Designing a minibinder for the McjB C-terminal domain protein

A phenylalanine sits in a loop on the target's surface, where a binder can surround its ring with nonpolar side chains and hydrogen-bond to its backbone. The target is the microcin J25-processing protein McjB C-terminal domain-containing protein from Gammaproteobacteria, and the sequence here may be just one domain of it.

Target sequence: MASQESGYKMDGFDLVEIEMFALESSDLDIDCNGSADLMSLLLDRMSVDHTRMCGLATHTRTGKRVFPHCWLELPGGFIVDVRLQKWLGDRDDIPHGVFDKCDCSIVYQGDIDPRERMSMEEIHELAGIGKDFDGIQI

Starting minibinder, 83 residues: MSKEDLEEFKRLVEKHRPLIEFFPDKFREIVENMDNLDKIIIGDLRVRRALRKLKELFKKNPELKEMFLKIIEEAERRKRARQ

Predicted structure:
């Protein structure tokens, strides 16, 4: 806190800007992997440290599970995730945007995504695939 | 079993091998419940499409399902060995 009295600006990243990009990306017809990789590419351009995560997301109130699910983790314990409401519903307790990992009703259980990050070209191709997921089941 | 079905199986497995080997317990759960996945939402479009194709391949070729389960079993062993 001492650096704020001298007009200190937080080094590393601007959560408001990151959330703006994440929310804009939520309009794209892409899945969680495409969304996470797109944001990862943008965060690299902004020189923001982050980790690409993959695993299981569990909504504690309903027990519903999403797998595989992809998200980003930022320094300071923040998550970037704009895809859970699509699967779990537009509920007040389903987080959307940039939020504190500890302040949400989703249990994230995962590790560093073992897959290579998609290129921008691959993410754009994915947008066409989104029309194929009518229904949640296989 | 046709050569085409075997090659498609191999392609799908190799494309998704990093996830299968990293989360073998979840892929076992999925394979054991393929006809009724109400308990897990497949949130990744490419994985969902691959699972749909694998489901059809396993119906036509039960031996491919056995091969997939062996791949999962080996991944489970390797994961335990890292602990």
């Amino acid at each position: 806190m001492a650096s704020q009295e001298s007009g200190y600006k937080m080094d590393g990243f601007d959560l408001v800007e990151i959330e703006m990009f994440a929310l804009e990306s939520s309009d794209l017809d892409i899945d969680c992997n495409g969304s996470a990789d797109l944001m990862s590419l943008l965060l690299d351009r902004m020189s923001v440290d982050h980790t690409r995560m993959c695993g299981l997301a569990t909504h504690t109130r309903t027990g519903k599970r999403v797998f595989p699910h992809c998200w980003l983790e930022l320094p300071g314990g923040f998550i970037v995730d704009v895809r859970l409401q699509k699967w779990l519903g537009d509920r007040d307790d389903i987080p959307h945007g940039v939020f504190d990992k500890c302040d949400c009703s989703i249990v994230y259980q995962g590790d560093i995504d073992p897959r290579e990050r998609m290129s921008m070209e691959e993410i754009h191709e994915l947008a066409g695939i989104g029309k194929d997921f009518d229904g949640i089941q296989i | 079993m046709s050569k085409e079905d075997l090659e498609e199986f191999k392609r799908l497995v190799e494309k998704h091998r990093p996830l299968i080997e990293f989360f073998p317990d979840k892929f076992r759960e999925i394979v054991e419940n393929m006809d009724n996945l109400d308990k897990i939402i497949i949130g990744d479009l490419r994985v969902r499409r691959a699972l749909r194709k694998l489901k059809e391949l396993f119906k036509k070729n039960p031996e491919l399902k056995e091969m997939f389960l062996k791949i999962i079993e080996e991944a489970e062993r390797r994961k335990r060995a890292r602990q």

Every structure here is predicted, and every statement about binding is drawn from those predictions without any measurement.

The phenylalanine is target Phe67. At the start, binder Phe23, Lys26, Phe27 and Ile30 gather around it, while the binder's first helix rests on target Pro114. A long binder loop runs beside target Arg65 to Pro68 and leads into the third helix, which reaches the target's C-terminal tail. Each mutant is made from, and compared with, the best design so far, called the reference.

The first mutant combines L19R, K26R and K55P. Binder Leu19, in the first helix, lies against target Pro114 and Arg115. Binder Lys26, in the second, meets target Leu56 and Phe67, and binder Lys55, in the third, grazes target Ile138. Predicted binding is far weaker, and the binder cannot be placed reliably. An arginine beside target Arg115 or a proline within a helix could each be responsible, but their effects cannot be separated.

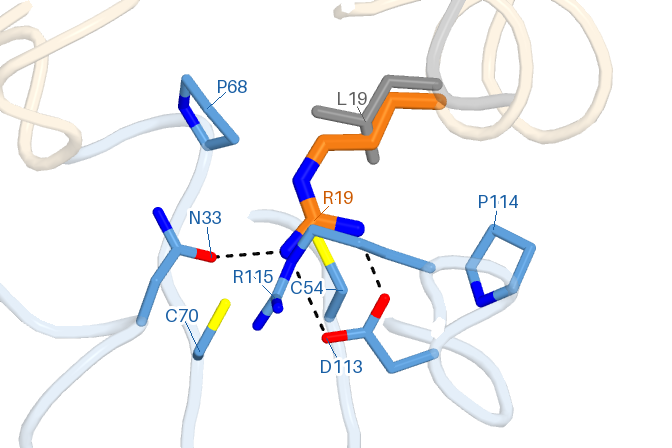
L19R near target Pro68, Pro114 and Arg115, with the old side chain in gray, the new one in orange and target residues in blue. Only one of the repeated predictions is pictured each time, with dashes for its possible hydrogen bonds; the text goes by what most predictions agree on, which may be fewer bonds.

I41W changes a binder loop residue that pairs its backbone with target Arg65 and Phe67 and rests its side chain on target Val66 and Trp87. The predicted effect is strongly negative. Tryptophan keeps the same contacts, so they do not explain the loss; its double ring may be an awkward fit here.

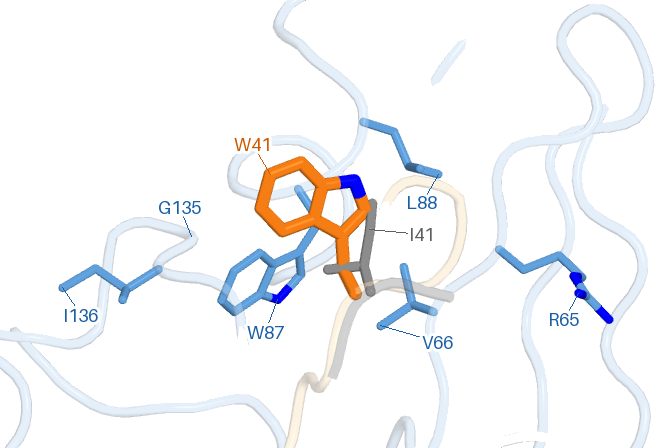
I41W beside target Arg65, Val66 and Trp87.

Next door, I42Y replaces an isoleucine that only brushes target Phe67, Pro68 and Trp87. The substitution is predicted to be harmful. Tyrosine also makes little contact, and although binder Gly43 gains a backbone hydrogen bond with target Cys32, binder Ile40 and Ile41 lose their hold on target Arg65. The larger ring probably disturbs the loop's alignment.

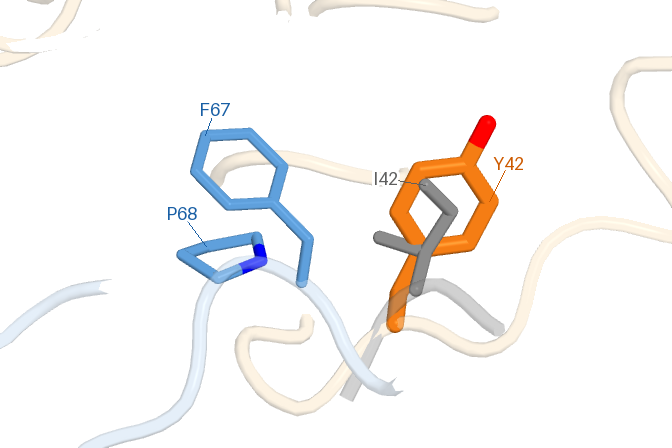
I42Y with target Phe67 and Pro68.

L19D, G43F and R49M come together. Binder Leu19 leans on target Pro114 and Arg115, binder Gly43 lies in the loop close to target Cys32, Phe67 and Trp87, and binder Arg49, in the third helix, just reaches target Ile129. The predicted effect is large and negative, with no dependable bound arrangement. Crowding at position 43 and lost nonpolar packing at position 19 are both plausible causes.

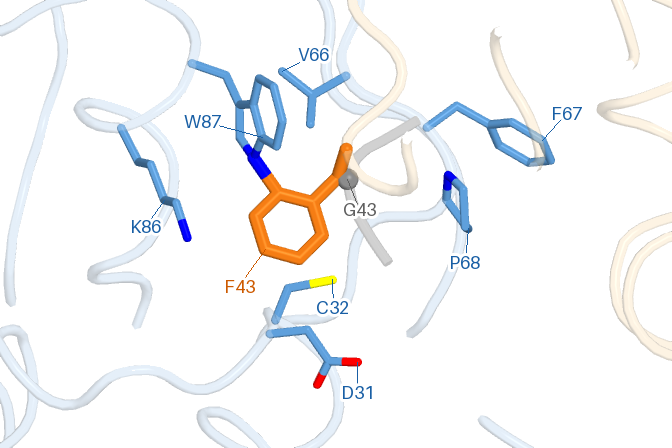
G43F among target Asp31, Cys32, Phe67, Pro68 and Trp87.

At the start of the third helix, L45H replaces a leucine that touches target Asp31 and hydrogen-bonds to it through the backbone. Predicted binding is about the same. Histidine preserves both interactions and adds contact with target Trp87. A bond made by the backbone can survive a change of side chain, which may explain the tolerance.

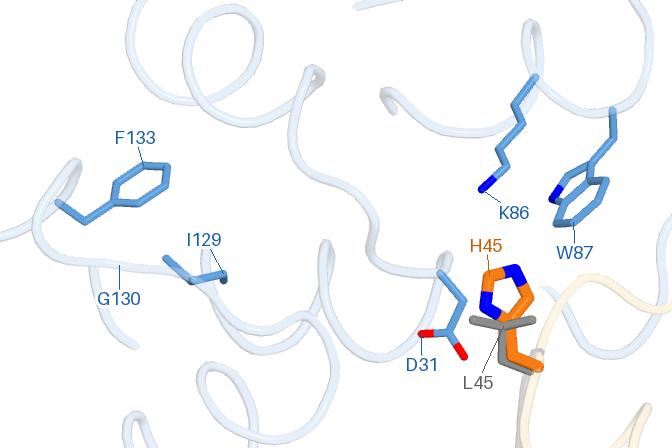
L45H near target Asp31, Trp87 and Phe133.

I41V shortens the binder isoleucine lying on target Val66 and Trp87. It is predicted to be harmless, though no gain. Valine keeps that packing and the backbone pairing, suggesting that isoleucine's extra carbon contributes little.

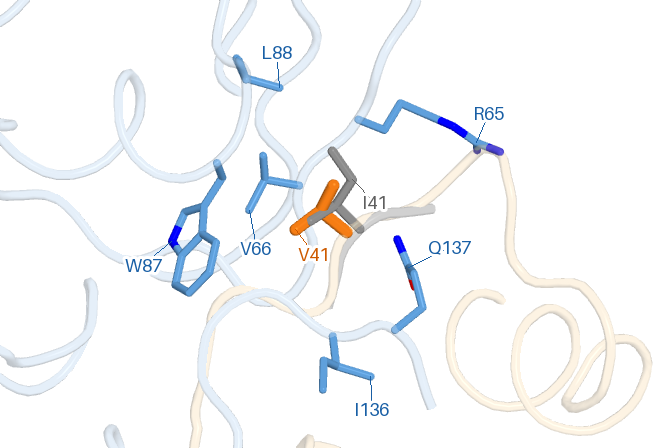
I41V beside target Arg65, Val66 and Trp87.

D38Y alters a binder loop aspartate with no lasting contact to the target. The predicted effect is neutral. Tyrosine finds no partner either, so this side chain probably lies outside the working interface.

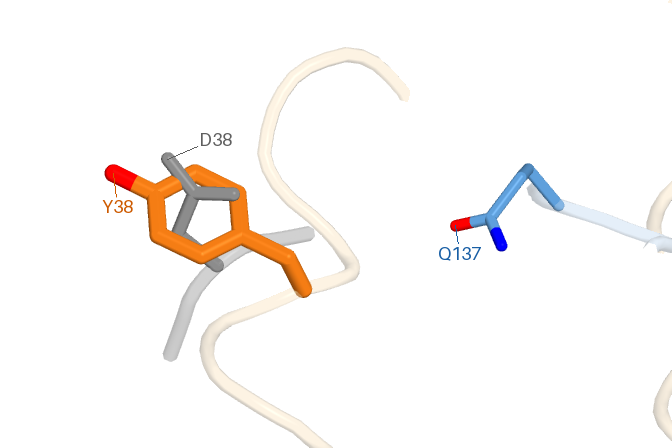
D38Y with target Gln137.

E29T removes the glutamate in the binder's second helix that forms a salt bridge with target Arg65. Predicted binding is weaker. The short, uncharged threonine makes no stable contact, and target Arg65 also loses its packing with binder Ile40 and its backbone bond with binder Ile41. The salt bridge may therefore help position the arginine for the binder loop.

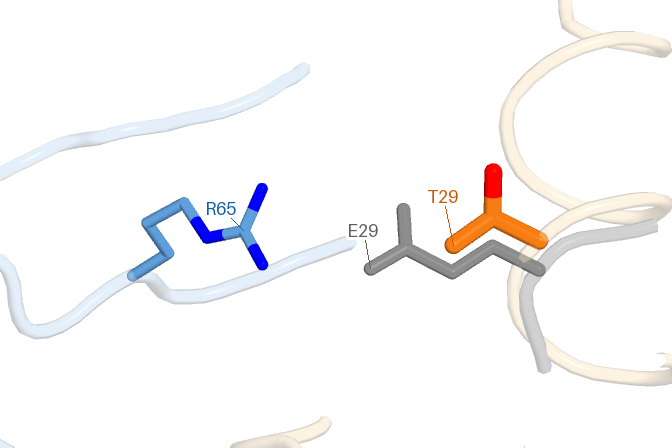
E29T with target Arg65.

K39G strips the side chain from a binder loop lysine that skims target Arg65. This is predicted to be helpful, and the mutant replaces the starting design as the reference. The glycine backbone hydrogen-bonds to target Arg65, while binder Ile42 gains contact with target Ile138 and binder Leu45 with target Leu126. Glycine's flexibility may let the loop turn toward the arginine, and removing a nearby positive charge may also help.

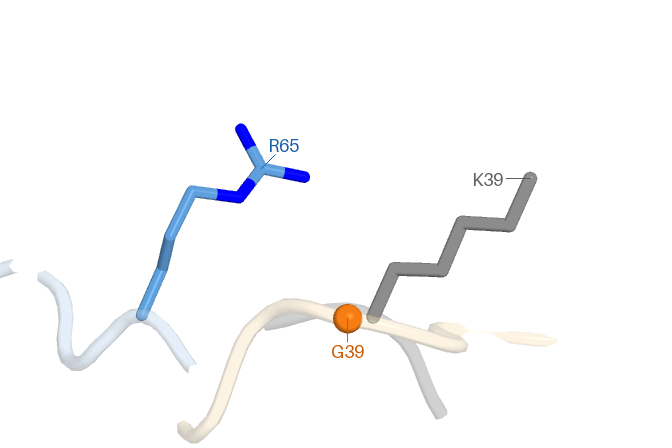
K39G with target Arg65.

P18G, L19M and D44F are made on this Gly39 background. Binder Pro18 touches target Pro114, and binder Leu19 touches target Pro68, Pro114 and Arg115. Binder Asp44, at the loop's end, rests on target Pro68 and forms a salt bridge with target Arg115, despite lying near the like charge of target Asp31. Predicted binding is much weaker. Gly18 loses contact, Met19 meets target Cys54, Pro68 and Arg115, and Phe44 spreads across a patch including target Cys32, Asn33 and Cys70. The salt bridge is gone, as is the bond from binder Gly39 to target Arg65. Broad new packing apparently cannot make up for the losses, though no single substitution can be blamed.

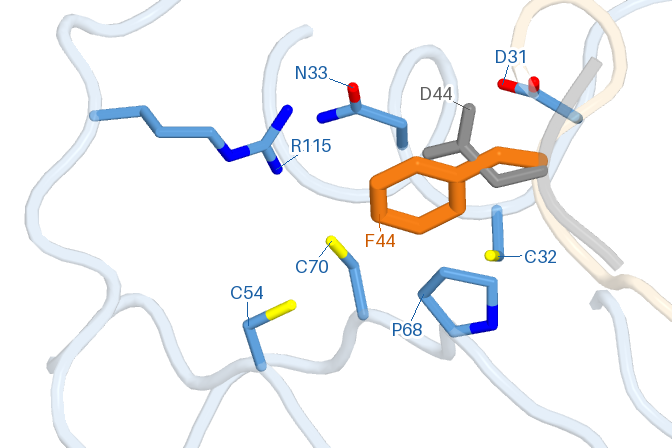
D44F among target Cys32, Asn33, Pro68, Cys70 and Arg115.

L45F enlarges a leucine that, in the current reference, contacts target Asp31, Leu126, Ile129 and Phe133. Predicted binding is essentially unchanged. Phenylalanine retains these partners and the backbone bond, and adds target Ile30, Trp87 and Gly130. The site seems to have room for a ring without rewarding it, and leucine stays.

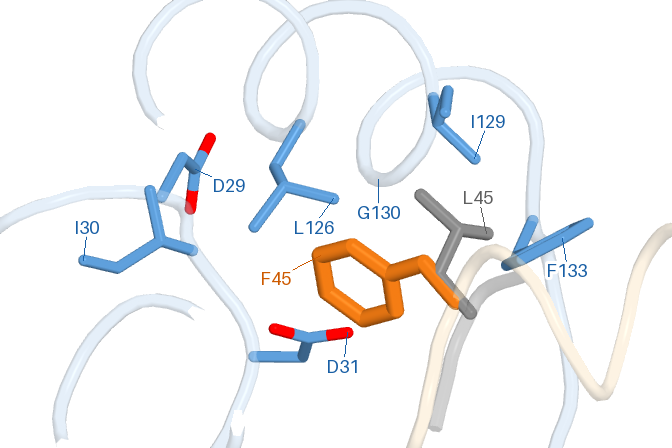
L45F near target Asp31, Leu126, Ile129 and Phe133.

Another mutant joins M1P, K26Q and I41Y. Binder Met1 has no regular target partner. Binder Lys26 lies on target Leu56 and Phe67, near the positive target Arg65, and binder Ile41 still sits on target Val66 and Trp87. The predicted effect is positive, and all three substitutions join K39G in the new reference. Pro1 stays out of the interface, Gln26 keeps target Phe67 without the charge conflict, and Tyr41 keeps its backbone pairing while touching target Trp87 and Ile136. Binder Ile40 and Gly43 gain contacts with target Phe67, and binder Leu37 bonds to target Gln137, although binder Gly39 and Arg48 give up some earlier interactions. Relief of repulsion and a better-seated loop are reasonable explanations, but neither is tested alone.

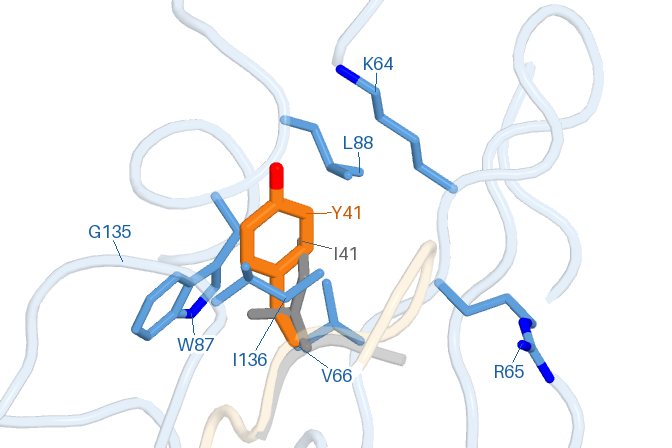
I41Y beside target Arg65, Val66, Trp87 and Ile136.

D44E lengthens the acidic side chain that lies on target Pro68 and pairs with target Arg115. The change is predicted to be harmless, and the reference stands. Glutamate maintains both interactions and also reaches target Asn33, so some extra length seems acceptable when the charge is kept.

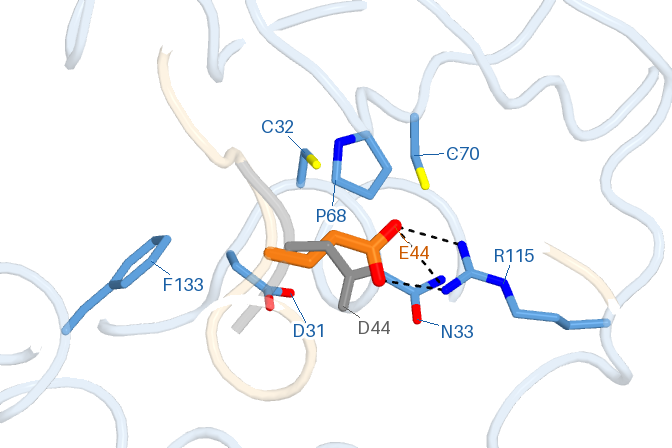
D44E near target Asp31, Asn33, Pro68 and Arg115.

D44M exchanges the same aspartate, the partner of target Pro68 and Arg115, for an uncharged side chain. Predicted binding becomes far weaker. Methionine has no steady partner, binder Leu19 and Phe22 come away from target Pro114, and binder Ile40 leaves target Phe67. Since methionine and glutamate are similar in length, this single substitution points to the negative charge as an anchor for the surrounding interface.

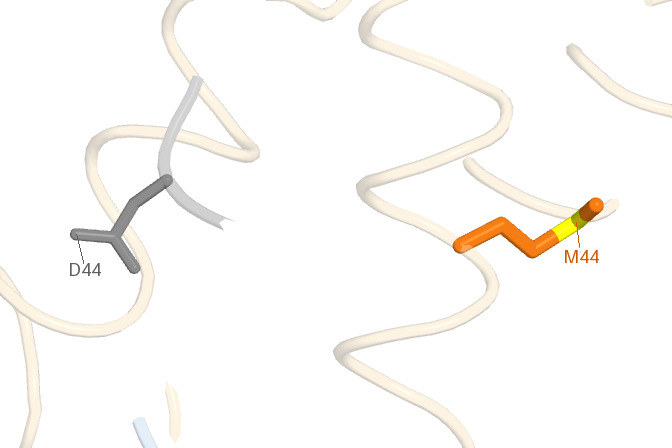
D44M, with the reference binder laid onto the mutant's pose.

L37E, D44I and R48M change the loop and third helix together. Binder Leu37 lies against target Ile136 and Ile138, and binder Asp44 pairs with target Arg115. Binder Arg48 hydrogen-bonds to the backbone of target Asp132, Asp134, Gly135 and Gln137, and touches target Phe133 and Ile138. The combination is predicted to be very harmful. The binder shifts, leaving Glu37 without a partner, Ile44 grazing target Val66, and Met48 grazing target Phe67 and Pro68. Losing both the salt bridge and the grip on the tail likely allows the movement.

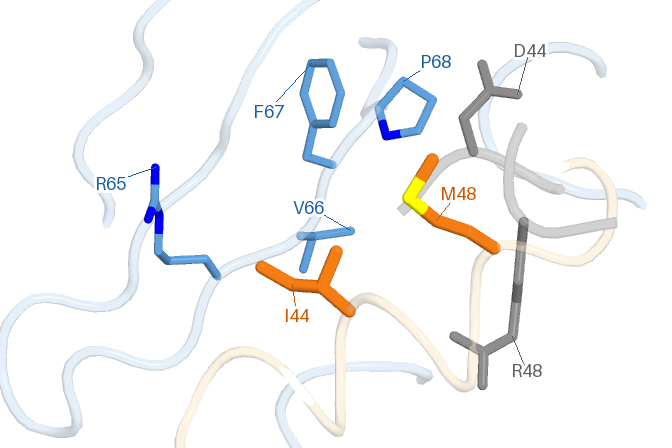
D44I and R48M near target Arg65, Val66, Phe67 and Pro68, with the reference binder laid onto the mutant's pose.

D44Y, R46N and R48I again replace the binder's partners for target Arg115 and the tail, along with binder Arg46, which hydrogen-bonds to target Asn33 and touches target Met118. The predicted effect is sharply negative. No trustworthy complex emerges, so new contacts cannot be read. The loss of several polar interactions is a likely cause, and removing the acid at position 44 might be enough by itself.

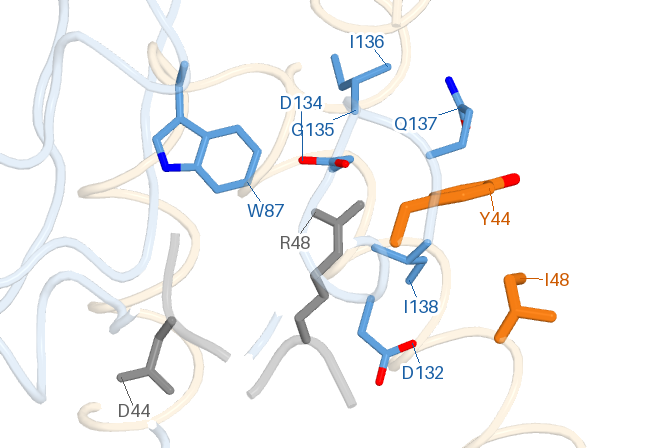
D44Y and R48I with target Trp87, Asp132, Asp134 and Gln137, the mutant laid onto the reference's pose.

F23T, D44A and L51F are tried next. Binder Phe23 covers target Cys54, Gly55 and Phe67, binder Asp44 holds target Arg115, and binder Leu51, in the third helix, lightly meets target Ile138. Predicted binding is much weaker. Thr23 retains only target Phe67 and Ala44 cannot form the salt bridge, while Phe51 settles against target Ile138. That gain at the edge appears too small to offset the central losses.

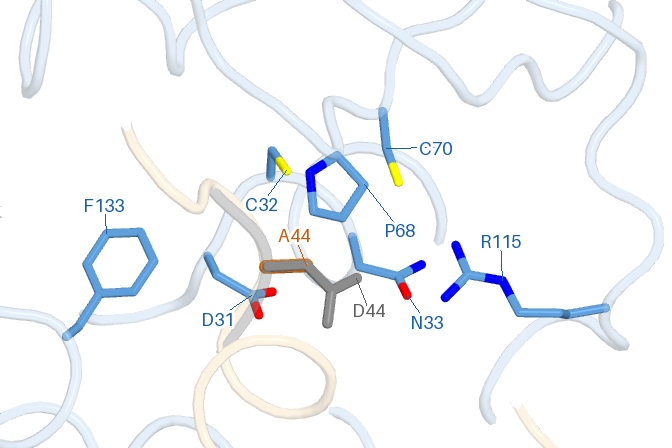
D44A near target Asp31, Asn33, Pro68 and Arg115.

F27L replaces a ring in the binder's second helix that rests against target Phe67. Predicted binding holds level, and the substitution is not carried forward. Leucine touches the same residue, suggesting that nonpolar bulk suffices here without an aromatic ring.

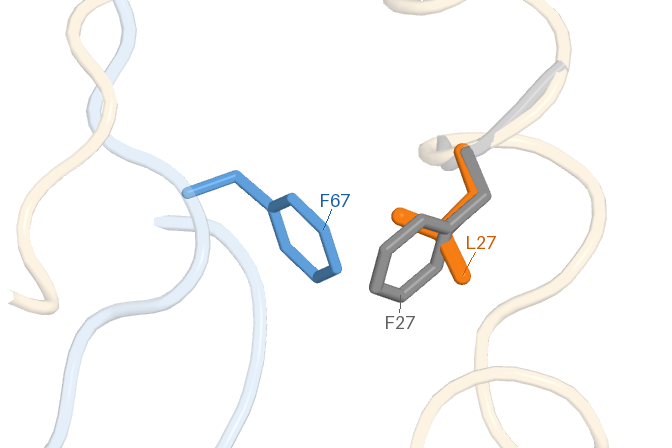
F27L with target Phe67.

L19R, Q26W and I42Y span the first two helices and the loop. Binder Leu19 contacts target Pro68, Pro114 and Arg115, binder Gln26 lies on target Phe67, and binder Ile42 makes only glancing contacts, including target Phe67 and Trp87. Together they are predicted to be severely harmful, and the binder's position becomes uncertain. I42Y was already unfavorable alone, and an arginine at position 19 may repel target Arg115, but each substitution's share is unknown.

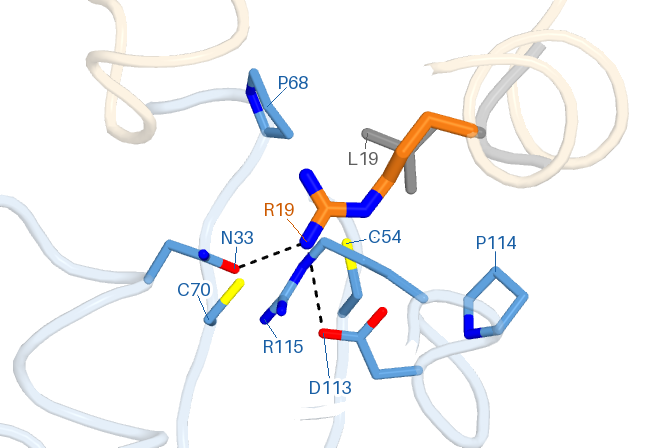
L19R near target Cys54, Pro68, Pro114 and Arg115.

The best design overall carries M1P, K26Q, K39G and I41Y. Its predicted binding is far stronger than that of the starting design, and its interface is modelled with confidence.

Final sequence: PSKEDLEEFKRLVEKHRPLIEFFPDQFREIVENMDNLDGIYIGDLRVRRALRKLKELFKKNPELKEMFLKIIEEAERRKRARQ

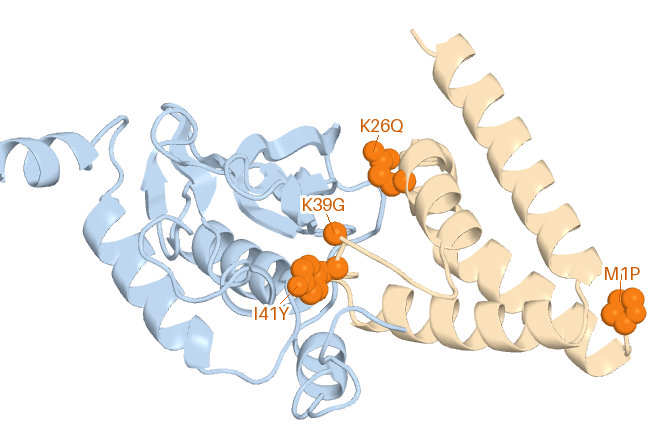
The final complex, with the target in pale blue, the binder in pale orange and the side chains that differ from the start as orange spheres.

The predictions favor, most clearly, an acidic residue at binder position 44 facing target Arg115. Aspartate and glutamate both serve, whereas every mutant with an uncharged residue there has much weaker predicted binding. They also favor a glutamate at binder position 29 for target Arg65, and a loop whose backbone pairs with target Arg65, Phe67 and Pro68. That binder loop does best with glycine at 39 and accepts isoleucine, valine or tyrosine at 41, the tyrosine having been tested only alongside Pro1 and an uncharged Gln26.

Around these anchors, the favored design surrounds target Phe67 with nonpolar binder residues at 23, 27, 30 and 40, lays binder Leu19 and Phe22 on target Pro114, and holds the target's tail with binder Leu37 and Arg48. These roles rest mostly on modelled contacts and combined substitutions, as does the case for keeping binder Gly43 small, position 19 uncharged and the third helix free of proline. Binder positions 27, 38 and 45 tolerate the replacements tried without gaining from them. The predictions argue against tryptophan at 41, tyrosine at 42, and giving up a salt bridge in exchange for more nonpolar contact.